# Mutating a minibinder against RsfS

The target is the ribosomal silencing factor RsfS from Pediococcus.

Target sequence: MNNEEKLELIVKAADSKRAENTVVLNVREISTLADYFIITSADSNRQVGAIADEILEKAKENNLEIRRIEGQRAAEWILIDLGDIVINVFQSDQRKYYNLEKLWSQADAVETTDWITE

Starting binder: SEEKIKKAKKLAEEAQKALKKWKETRDPEYLDEIRDILIEMIDILKDDYPLMAEFISKGLNGIDFEAIAGDDDDEADNLSAFLHFLQILLSRR

Co-folded model of the target and the binder:
């Protein structure tokens, strides 16, 4: 799968569990380890866990390597490291607190409108 | 500068090693080591990379290290996610 196909797969997986405010950032010119960061959120820790579980299930079905998963027990900030793509699934208050997007005020956002149902 | 980022990257690796040692031993001195490392990273980065220093400060102040020392596994998860992302963040071109 190319990166666009992986991003679509992941964004659609998160959307299927009603993830909110999904953002994809192209960090290829900034990071040596990753090409894209995906940031998404949900209001409850249970929903955060469900979003992460769906992403992991779709990644496994498509033979994507999962290098590392962090934070899954607490489900306040779950990090899924696929190598080229790093996914951050936040509980909403934790997302507001850390505000990761501020770190890349000049990073190119990838358009995701076609992948999200609302 | 690039030298400051390289030093901060090495410190992030040391924090990961300390986290591993805390998980293996549950000795709270390793949590103290992690806090000291984050403070040093903030100091190194604050003038040239103020947004990155601010992010590190949010982790230092937002993560409840006393709860982790008292075996709060959920809060330890928060520390693990934070340190892993920080290591990725500091691996810059």
């Amino acid at each position: 799968m190319n990166n666009e196909e992986k991003l679509e797969l992941i964004v659609k997986a998160a959307d299927s569990k009603r993830a909110e405010n999904t953002v994809v950032l192209n960090v290829r010119e900034i990071s040596t380890l990753a090409d894209y960061f995906i940031i998404t959120s949900a209001d409850s820790n249970r929903q955060v866990g469900a979003i992460a579980d769906e992403i992991l299930e779709k990644a496994k079905e498509n033979n994507l390597e999962i290098r590392r998963i962090e934070g899954q027990r607490a489900a306040e900030w779950i990090l899924i490291d696929l190598g080229d793509i790093v996914i951050n699934v936040f509980q909403s208050d934790q997302r507001k607190y850390y505000n990761l997007e501020k770190l890349w005020s000049q990073a190119d956002a990838v358009e995701t409108t076609d992948w999200i149902t609302e | 500068s690039e030298e400051k980022i390289k030093k901060a990257k090495k410190l992030a690796e040391e924090a990961q090693k300390a986290l591993k040692k805390w998980k293996e031993t549950r000795d709270p001195e390793y949590l103290d080591e992690i806090r000291d490392i984050l403070i040093e990273m903030i100091d190194i980065l604050k003038d040239d990379y103020p947004l990155m220093a601010e992010f590190i400060s949010k982790g230092l102040n937002g993560i409840d290290f006393e709860a982790i020392a008292g075996d709060d596994d959920d809060e330890a998860d928060n520390l693990s996610a934070f340190l892993h992302f920080l290591q990725i963040l500091l691996s810059r071109r």

Every structure and change in binding described here is computed, not measured.

## Round 1: Gln16Asn + Phe55Tyr + Phe85Tyr

The binder's Gln16 (helix 1) hydrogen-bonds to target Arg68. Its Phe55 (helix 3) and Phe85 (helix 5) share a hydrophobic patch around target Trp77 and Leu100. With these mutations, would predicted binding get stronger?

Result: No, it would weaken greatly. Asn16 hardly reaches Arg68, while Tyr55 keeps its contacts. Tyr85 hydrogen-bonds to target Trp104 but leaves target Phe37 and Asn88. Hydroxyls may fit this patch poorly, though no mutation is isolated.

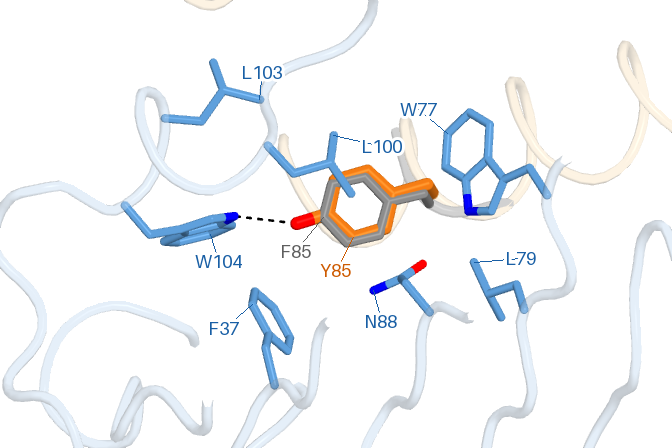
Phe85Tyr, old side chain gray and new orange, with target residues including Phe37 and Trp104 in blue. Dashes in these pictures mark polar contacts in a single prediction; the description keeps to bonds found in a majority of the models.

## Round 2: Ala81Ser

The binder's Ala81 (helix 5) rests against target Glu70 and Trp77. True or false: relative to the parent, the best design so far, serine is predicted to favor binding.

Result: True, and this becomes the parent. Ser81 hydrogen-bonds to the backbone of Trp77, probably helping because a small hydroxyl can satisfy a strand's polar edge without crowding it. Binder His84 gains a bond to Glu70, while it and Gln16 lose theirs to target Arg68.

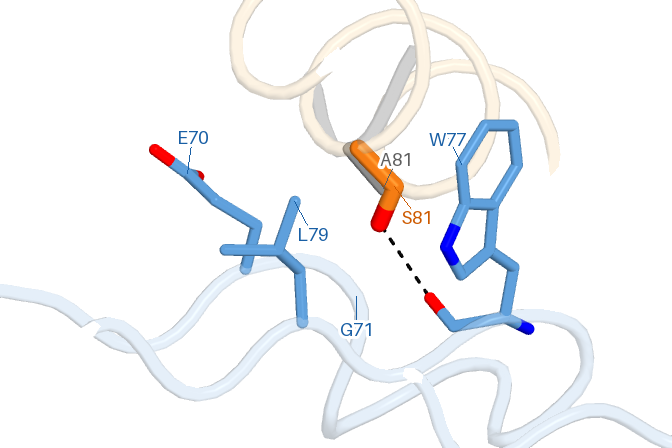
Ala81Ser with target Glu70, Gly71, Trp77 and Leu79.

## Round 3: Leu79Met + His84Arg + Phe85Gln

On binder helix 5, Leu79 has no lasting target contact, His84 hydrogen-bonds to target Glu70 and Asp81, and Phe85 fills the hydrophobic patch. Does this variant weaken or strengthen the modelled association?

Result: It weakens it sharply. Met79 stays uninvolved, and Arg84 and Gln85 merely graze target Tyr97 and Tyr98 respectively. Changing neighboring anchors together may dislodge the helix.

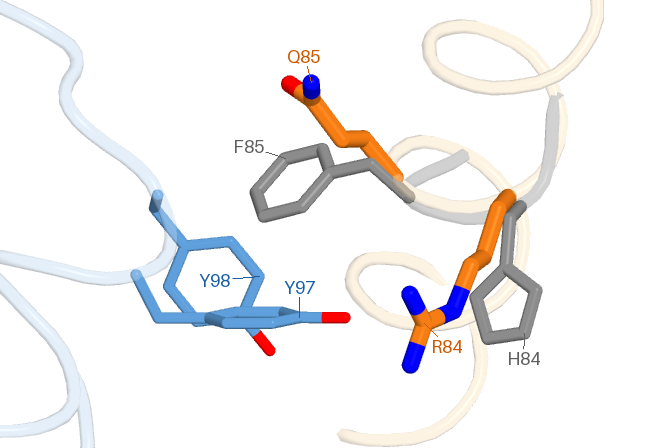
Phe85Gln and His84Arg with target Tyr97 and Tyr98, the parent overlaid on the variant's pose.

## Round 4: Asn78Leu

The binder's Asn78 (helix 5) hydrogen-bonds to target Glu76. What's the predicted verdict on leucine?

Result: Unfavorable, with weaker binding. Leu78 leans on target Trp77 instead. That contact apparently does not repay the lost bond, which a hydrocarbon side chain cannot make.

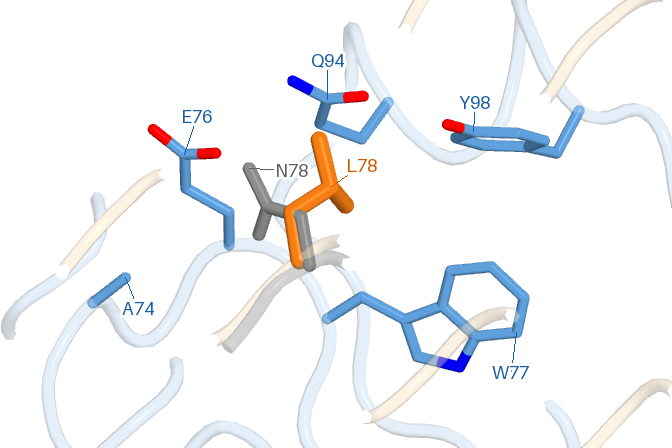
Asn78Leu with target residues including Glu76 and Trp77.

## Round 5: Glu54Gln + Ser80Asp + Phe82Ala

The binder's Glu54 (helix 3) forms a salt bridge with target Lys102. On helix 5, Ser80 touches target Glu70, and Phe82 meets target Trp77 and Tyr98. How is the computed favorability of binding affected?

Result: It drops steeply. Gln54 loses the salt bridge, Asp80 puts negative charge beside Glu70, and Ala82 no longer reaches Tyr98. Any of these could contribute.

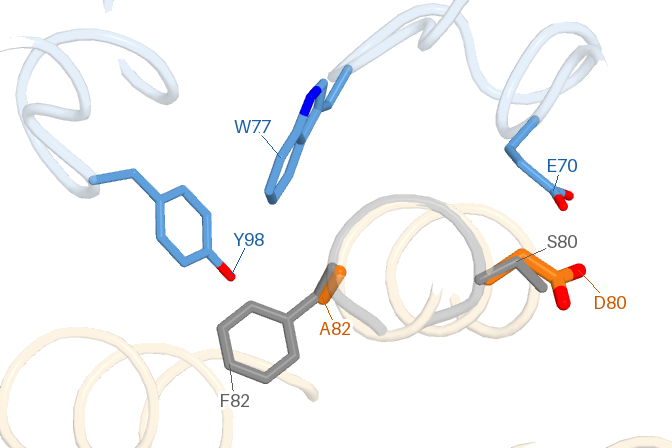
Phe82Ala and Ser80Asp with target Glu70, Trp77 and Tyr98.

## Round 6: Lys58Phe + Asp73Trp + Arg93Gly

The binder's Lys58 (helix 3) lies along target Tyr97 and Tyr98, hydrogen-bonding to their backbone. Asp73 (helix 5) touches target Arg73, and the terminal Arg93 bonds to the backbone of target Arg28 and Ile30. Does this variant enhance predicted binding?

Result: No, it greatly reduces it. Phe58 and Trp73 keep their neighbors, but Phe58 has no side-chain donor and Gly93 gives up the terminal bonds. The lost polar links are plausible causes.

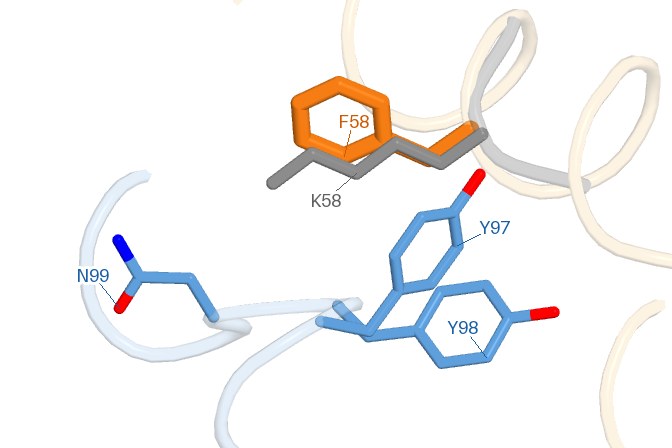
Lys58Phe with target Tyr97, Tyr98 and Asn99.

## Round 7: Asn61Thr + Asp73Pro + Phe82Leu

The binder's Asn61 (helix 3) brushes target Tyr97, Asp73 touches target Arg73, and Phe82 meets target Trp77 and Tyr98. Would these mutations strengthen predicted binding?

Result: No, it would stay about the same, and the parent is kept. Thr61 and Pro73 make similar contacts, while Leu82 holds Trp77 but loses Tyr98. A medium-sized hydrophobic residue seems sufficient there.

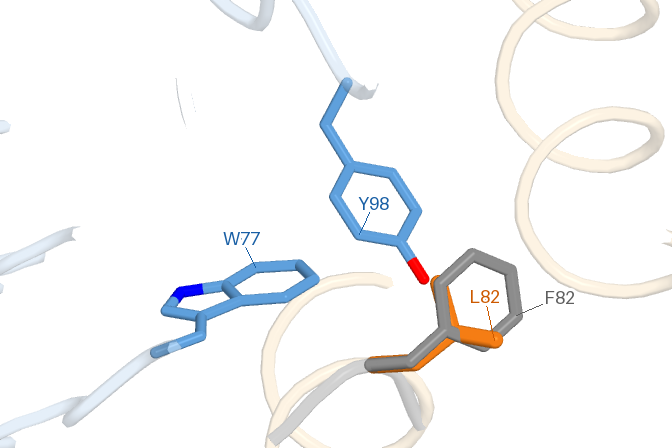
Phe82Leu with target Trp77 and Tyr98.

## Round 8: Lys58Tyr + Asp77Asn + Ser91Gln

The binder's Lys58 holds target Tyr97 and Tyr98. Its Asp77 (helix 5) hydrogen-bonds to the backbone of target Arg73 and Ala74, and Ser91 (terminal loop) pairs backbones with target Thr32. True or false: these mutations are predicted to favor binding.

Result: False; they strongly disfavor it. No reliable bound arrangement emerges, so the new contacts are unknown. Disturbing separate polar anchors together may be too much.

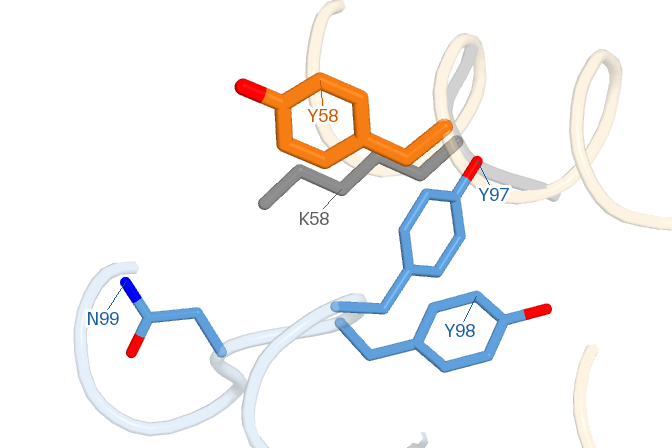
Lys58Tyr overlaid on the parent's pose, with target Tyr97, Tyr98 and Asn99.

## Round 9: Phe85Gln

The binder's Phe85 contacts target Phe37, Trp77, Leu79, Asn88, Leu100 and Trp104. Does glutamine alone weaken or strengthen the modelled association?

Result: It does neither, and Phe85 stays. Gln85 retains Trp77 and Leu100 and hydrogen-bonds to Asn88, perhaps offsetting the lost packing. This mutation alone therefore cannot explain round 3.

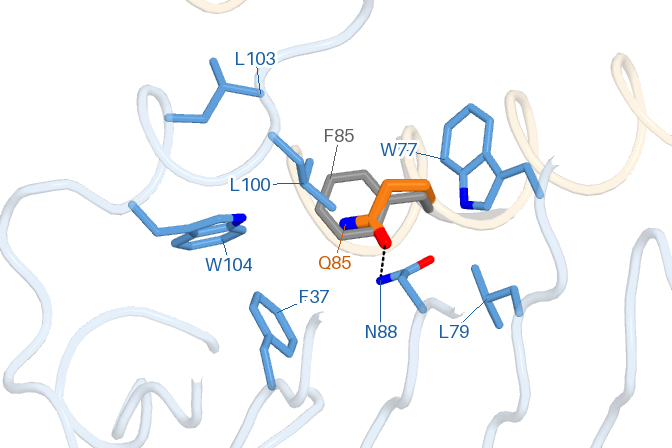
Phe85Gln with target residues including Trp77, Asn88 and Leu100.

## Round 10: Phe55Ala + Asp73Glu + Phe85Asn

The binder's Phe55 contacts target Trp77, Tyr98, Leu100 and Leu103, with Phe85 sharing that patch. Asp73 touches target Arg73. What's the predicted verdict?

Result: Unfavorable, with much weaker binding. Ala55 keeps only Leu103, and Asn85 bonds to target Asn88 but leaves Leu100. Glu73 gains a salt bridge with Arg73, but shrinking both rings probably costs far more.

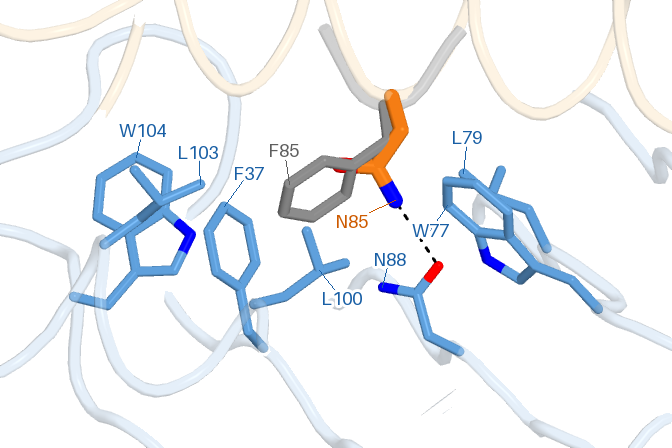
Phe85Asn with target residues including Trp77, Leu79 and Asn88.

## Round 11: Lys58Gln + Asp77Val + Ser91Gly

The binder's Lys58, Asp77 and Ser91 bond to the target backbone around Tyr97, Arg73 and Thr32 respectively. How does the computed favorability of binding respond?

Result: It falls sharply, and the binder cannot be placed with confidence. Glutamine lacks lysine's charge, valine cannot bond through its side chain, and glycine loosens the backbone, but their shares are unknown.

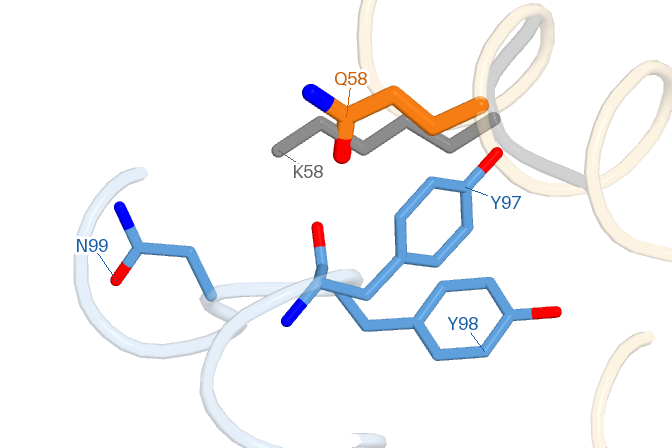
Lys58Gln overlaid on the parent's pose, with target Tyr97, Tyr98 and Asn99.

## Round 12: Lys58Phe

The binder's Lys58 lays its carbon chain against target Tyr97 and Tyr98 and offers its amine to their backbone. Does phenylalanine alone enhance predicted binding?

Result: No, it reduces it greatly. Phe58 still touches both tyrosines and keeps its own backbone bond to Tyr97, but the side-chain bonds vanish. The charged donor is probably what matters, and this mutation could account for round 6.

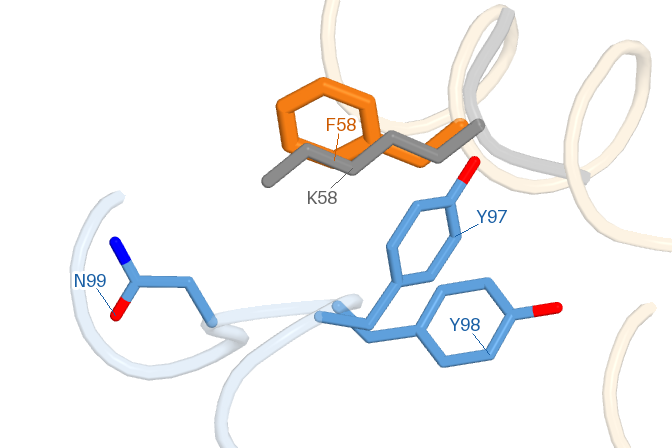
Lys58Phe with target Tyr97, Tyr98 and Asn99.

## Round 13: Arg93Lys

The binder's terminal Arg93 bonds to the backbone of target Arg28 and Ile30. With lysine there, would predicted binding get stronger?

Result: No, it would barely change, and Arg93 stays. Lys93 preserves those bonds and settles against target Ser31 and Thr32. Either long, positive side chain seems to serve.

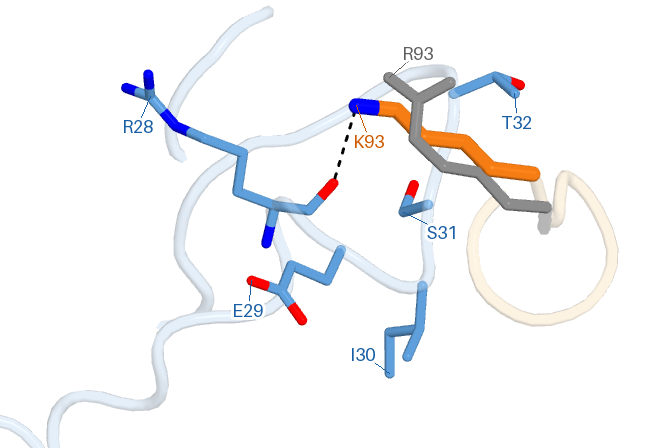
Arg93Lys with the target's Arg28 to Thr32.

## Round 14: Leu51Ala + Asp77Glu + Ser91Gln

The binder's Leu51 (helix 3) rests on target Lys102, Asp77 grips the target's Arg73 loop, and Ser91 pairs with target Thr32. True or false: these mutations are predicted to favor binding.

Result: False; they disfavor it heavily. None of the new residues holds a lasting target contact. Glu77 keeps the charge, so reach may matter there, although the other mutations cloud that inference.

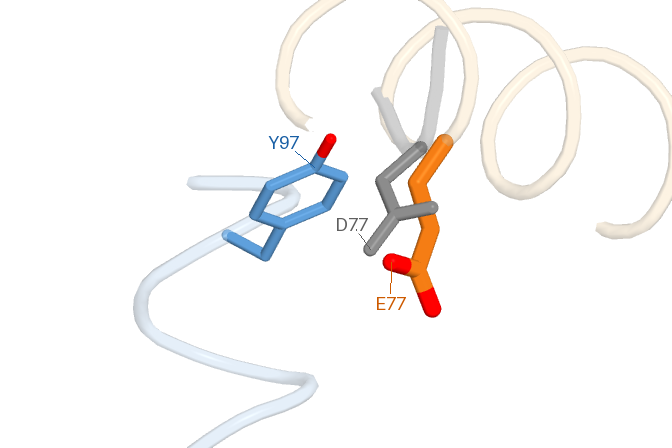
Asp77Glu with target Tyr97, the parent overlaid on the variant's pose.

## Round 15: Gln16Val + His84Tyr + Arg92Gln

The binder's Gln16 now has no stable target contact. His84 bonds to target Glu70 and Asp81 beside target Arg68, and Arg92 (terminal loop) skims target Ile30 to Thr32. Does this variant weaken or strengthen the modelled association?

Result: It strengthens it and becomes the parent. Tyr84 lies against Arg68 and Glu70 and hydrogen-bonds to Arg68, Gln92 rests on Ile30, and Val16 stays clear. Binder Lys23 also gains a salt bridge with Glu70. A broad ring with a polar tip plausibly suits these long charged side chains, but the credit belongs to the set.

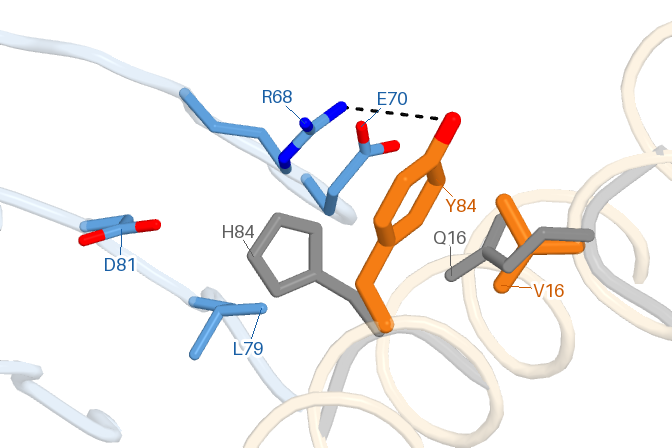
His84Tyr and Gln16Val with target Arg68, Glu70, Leu79 and Asp81.

## Round 16: Ile88Leu

The binder's Ile88 (helix 5) touches target Phe37 and Val86. What's the predicted verdict on leucine?

Result: Indifferent, with no real change, so Ile88 stays. Leu88 keeps Val86 and trades Phe37 for target Leu79, apparently an even hydrophobic exchange.

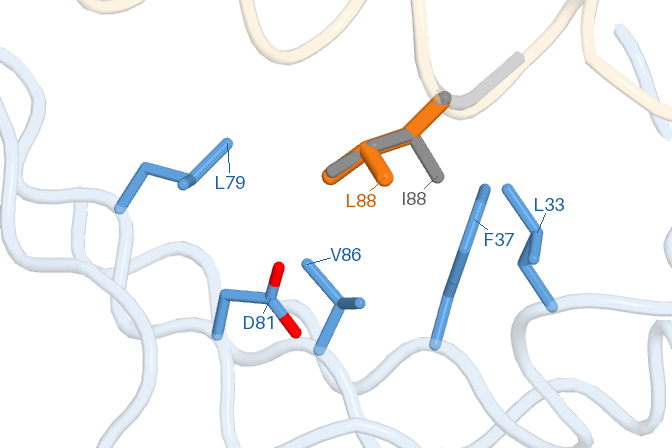
Ile88Leu with target residues including Phe37, Leu79 and Val86.

## Round 17: Asp71Gly + Phe85Gln + Ile88Leu

The binder's Asp71, in a loop, has no lasting target contact, while Phe85 and Ile88 both touch target Phe37. How is the computed favorability of binding affected?

Result: It goes down. Gly71 stays uninvolved, Gln85 bonds to target Asn88, and Leu88 meets target Leu33 and Val86. The last two mutations were each tolerated alone, Gln85 in an earlier parent. Together they leave Phe37 uncovered, which may explain the loss, though the glycine or the changed parent could too.

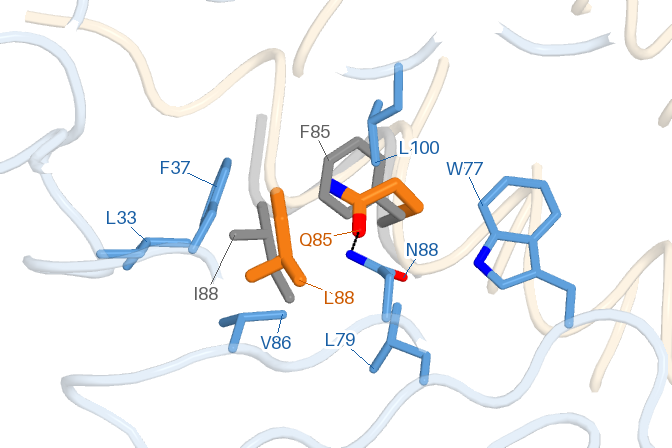
Phe85Gln and Ile88Leu with target residues including Phe37, Val86 and Asn88.

## Round 18: Phe85His

In this parent, the binder's Phe85 contacts target Phe37, Trp77, Asn88 and Leu100. Does histidine enhance predicted binding?

Result: No, it reduces it. His85 hydrogen-bonds to target Trp104 but leaves Phe37 and Asn88, and binder Tyr84 swaps its bond from target Arg68 to Asp81. Unlike glutamine, histidine finds no bond to Asn88, which may leave the lost packing uncompensated.

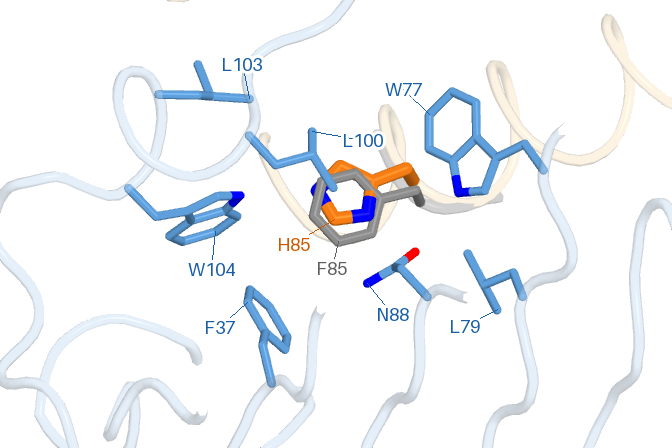
Phe85His with target residues including Phe37, Asn88 and Trp104.

## Round 19: Ile44Thr + Met52Ile + Asp74Asn

The binder's Ile44 (helix 2) is off the interface, Met52 (helix 3) grazes target Leu103, and Asp74 (helix 5) touches target Ala74. Would these mutations strengthen predicted binding?

Result: No, it would stay about the same, and the parent is kept. Each new residue keeps its predecessor's role, suggesting that these peripheral positions are forgiving.

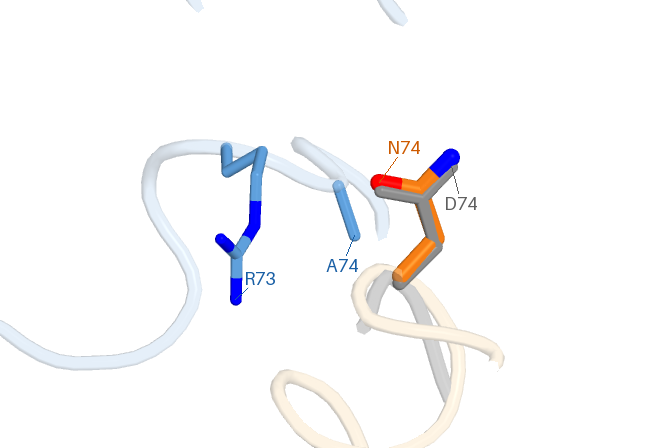
Asp74Asn with target Arg73 and Ala74.

## The final design

The best design comes from round 15 and carries Gln16Val + Ala81Ser + His84Tyr + Arg92Gln. It is predicted to bind far better than the start, with a confidently modelled interface.

Final binder: SEEKIKKAKKLAEEAVKALKKWKETRDPEYLDEIRDILIEMIDILKDDYPLMAEFISKGLNGIDFEAIAGDDDDEADNLSSFLYFLQILLSQR

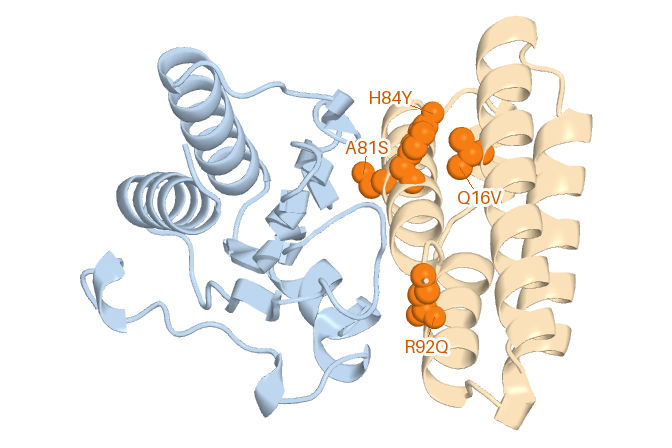
The final complex, target pale blue and binder pale orange, with side chains that differ from the start as orange spheres.

## What this target wants

The predictions favor binder helices 3 and 5 covering the target's hydrophobic patch around Phe37, Trp77, Tyr98 and Leu100. Binder Phe55 and Phe85 form the center, flanked by phenylalanine or leucine at 82 and isoleucine or leucine at 88. Glutamine can replace Phe85 in at least one setting but brings no predicted gain.

Around that center, the predictions favor polar binder residues: Lys58 for the backbone of target Tyr97, Ser81 for that of target Trp77, and Asn78 for target Glu76. On evidence from combined mutations only, they also favor Tyr84 beside target Arg68, Glu54 opposite target Lys102, and Asp77 and Ser91 against the target's loops.

The changes to avoid, by these predictions, are a ring at binder position 58, leucine at 78 and histidine at 85. Shrinking both central phenylalanines, placing an acid beside target Glu70 and replacing several polar anchors at once also look unfavorable.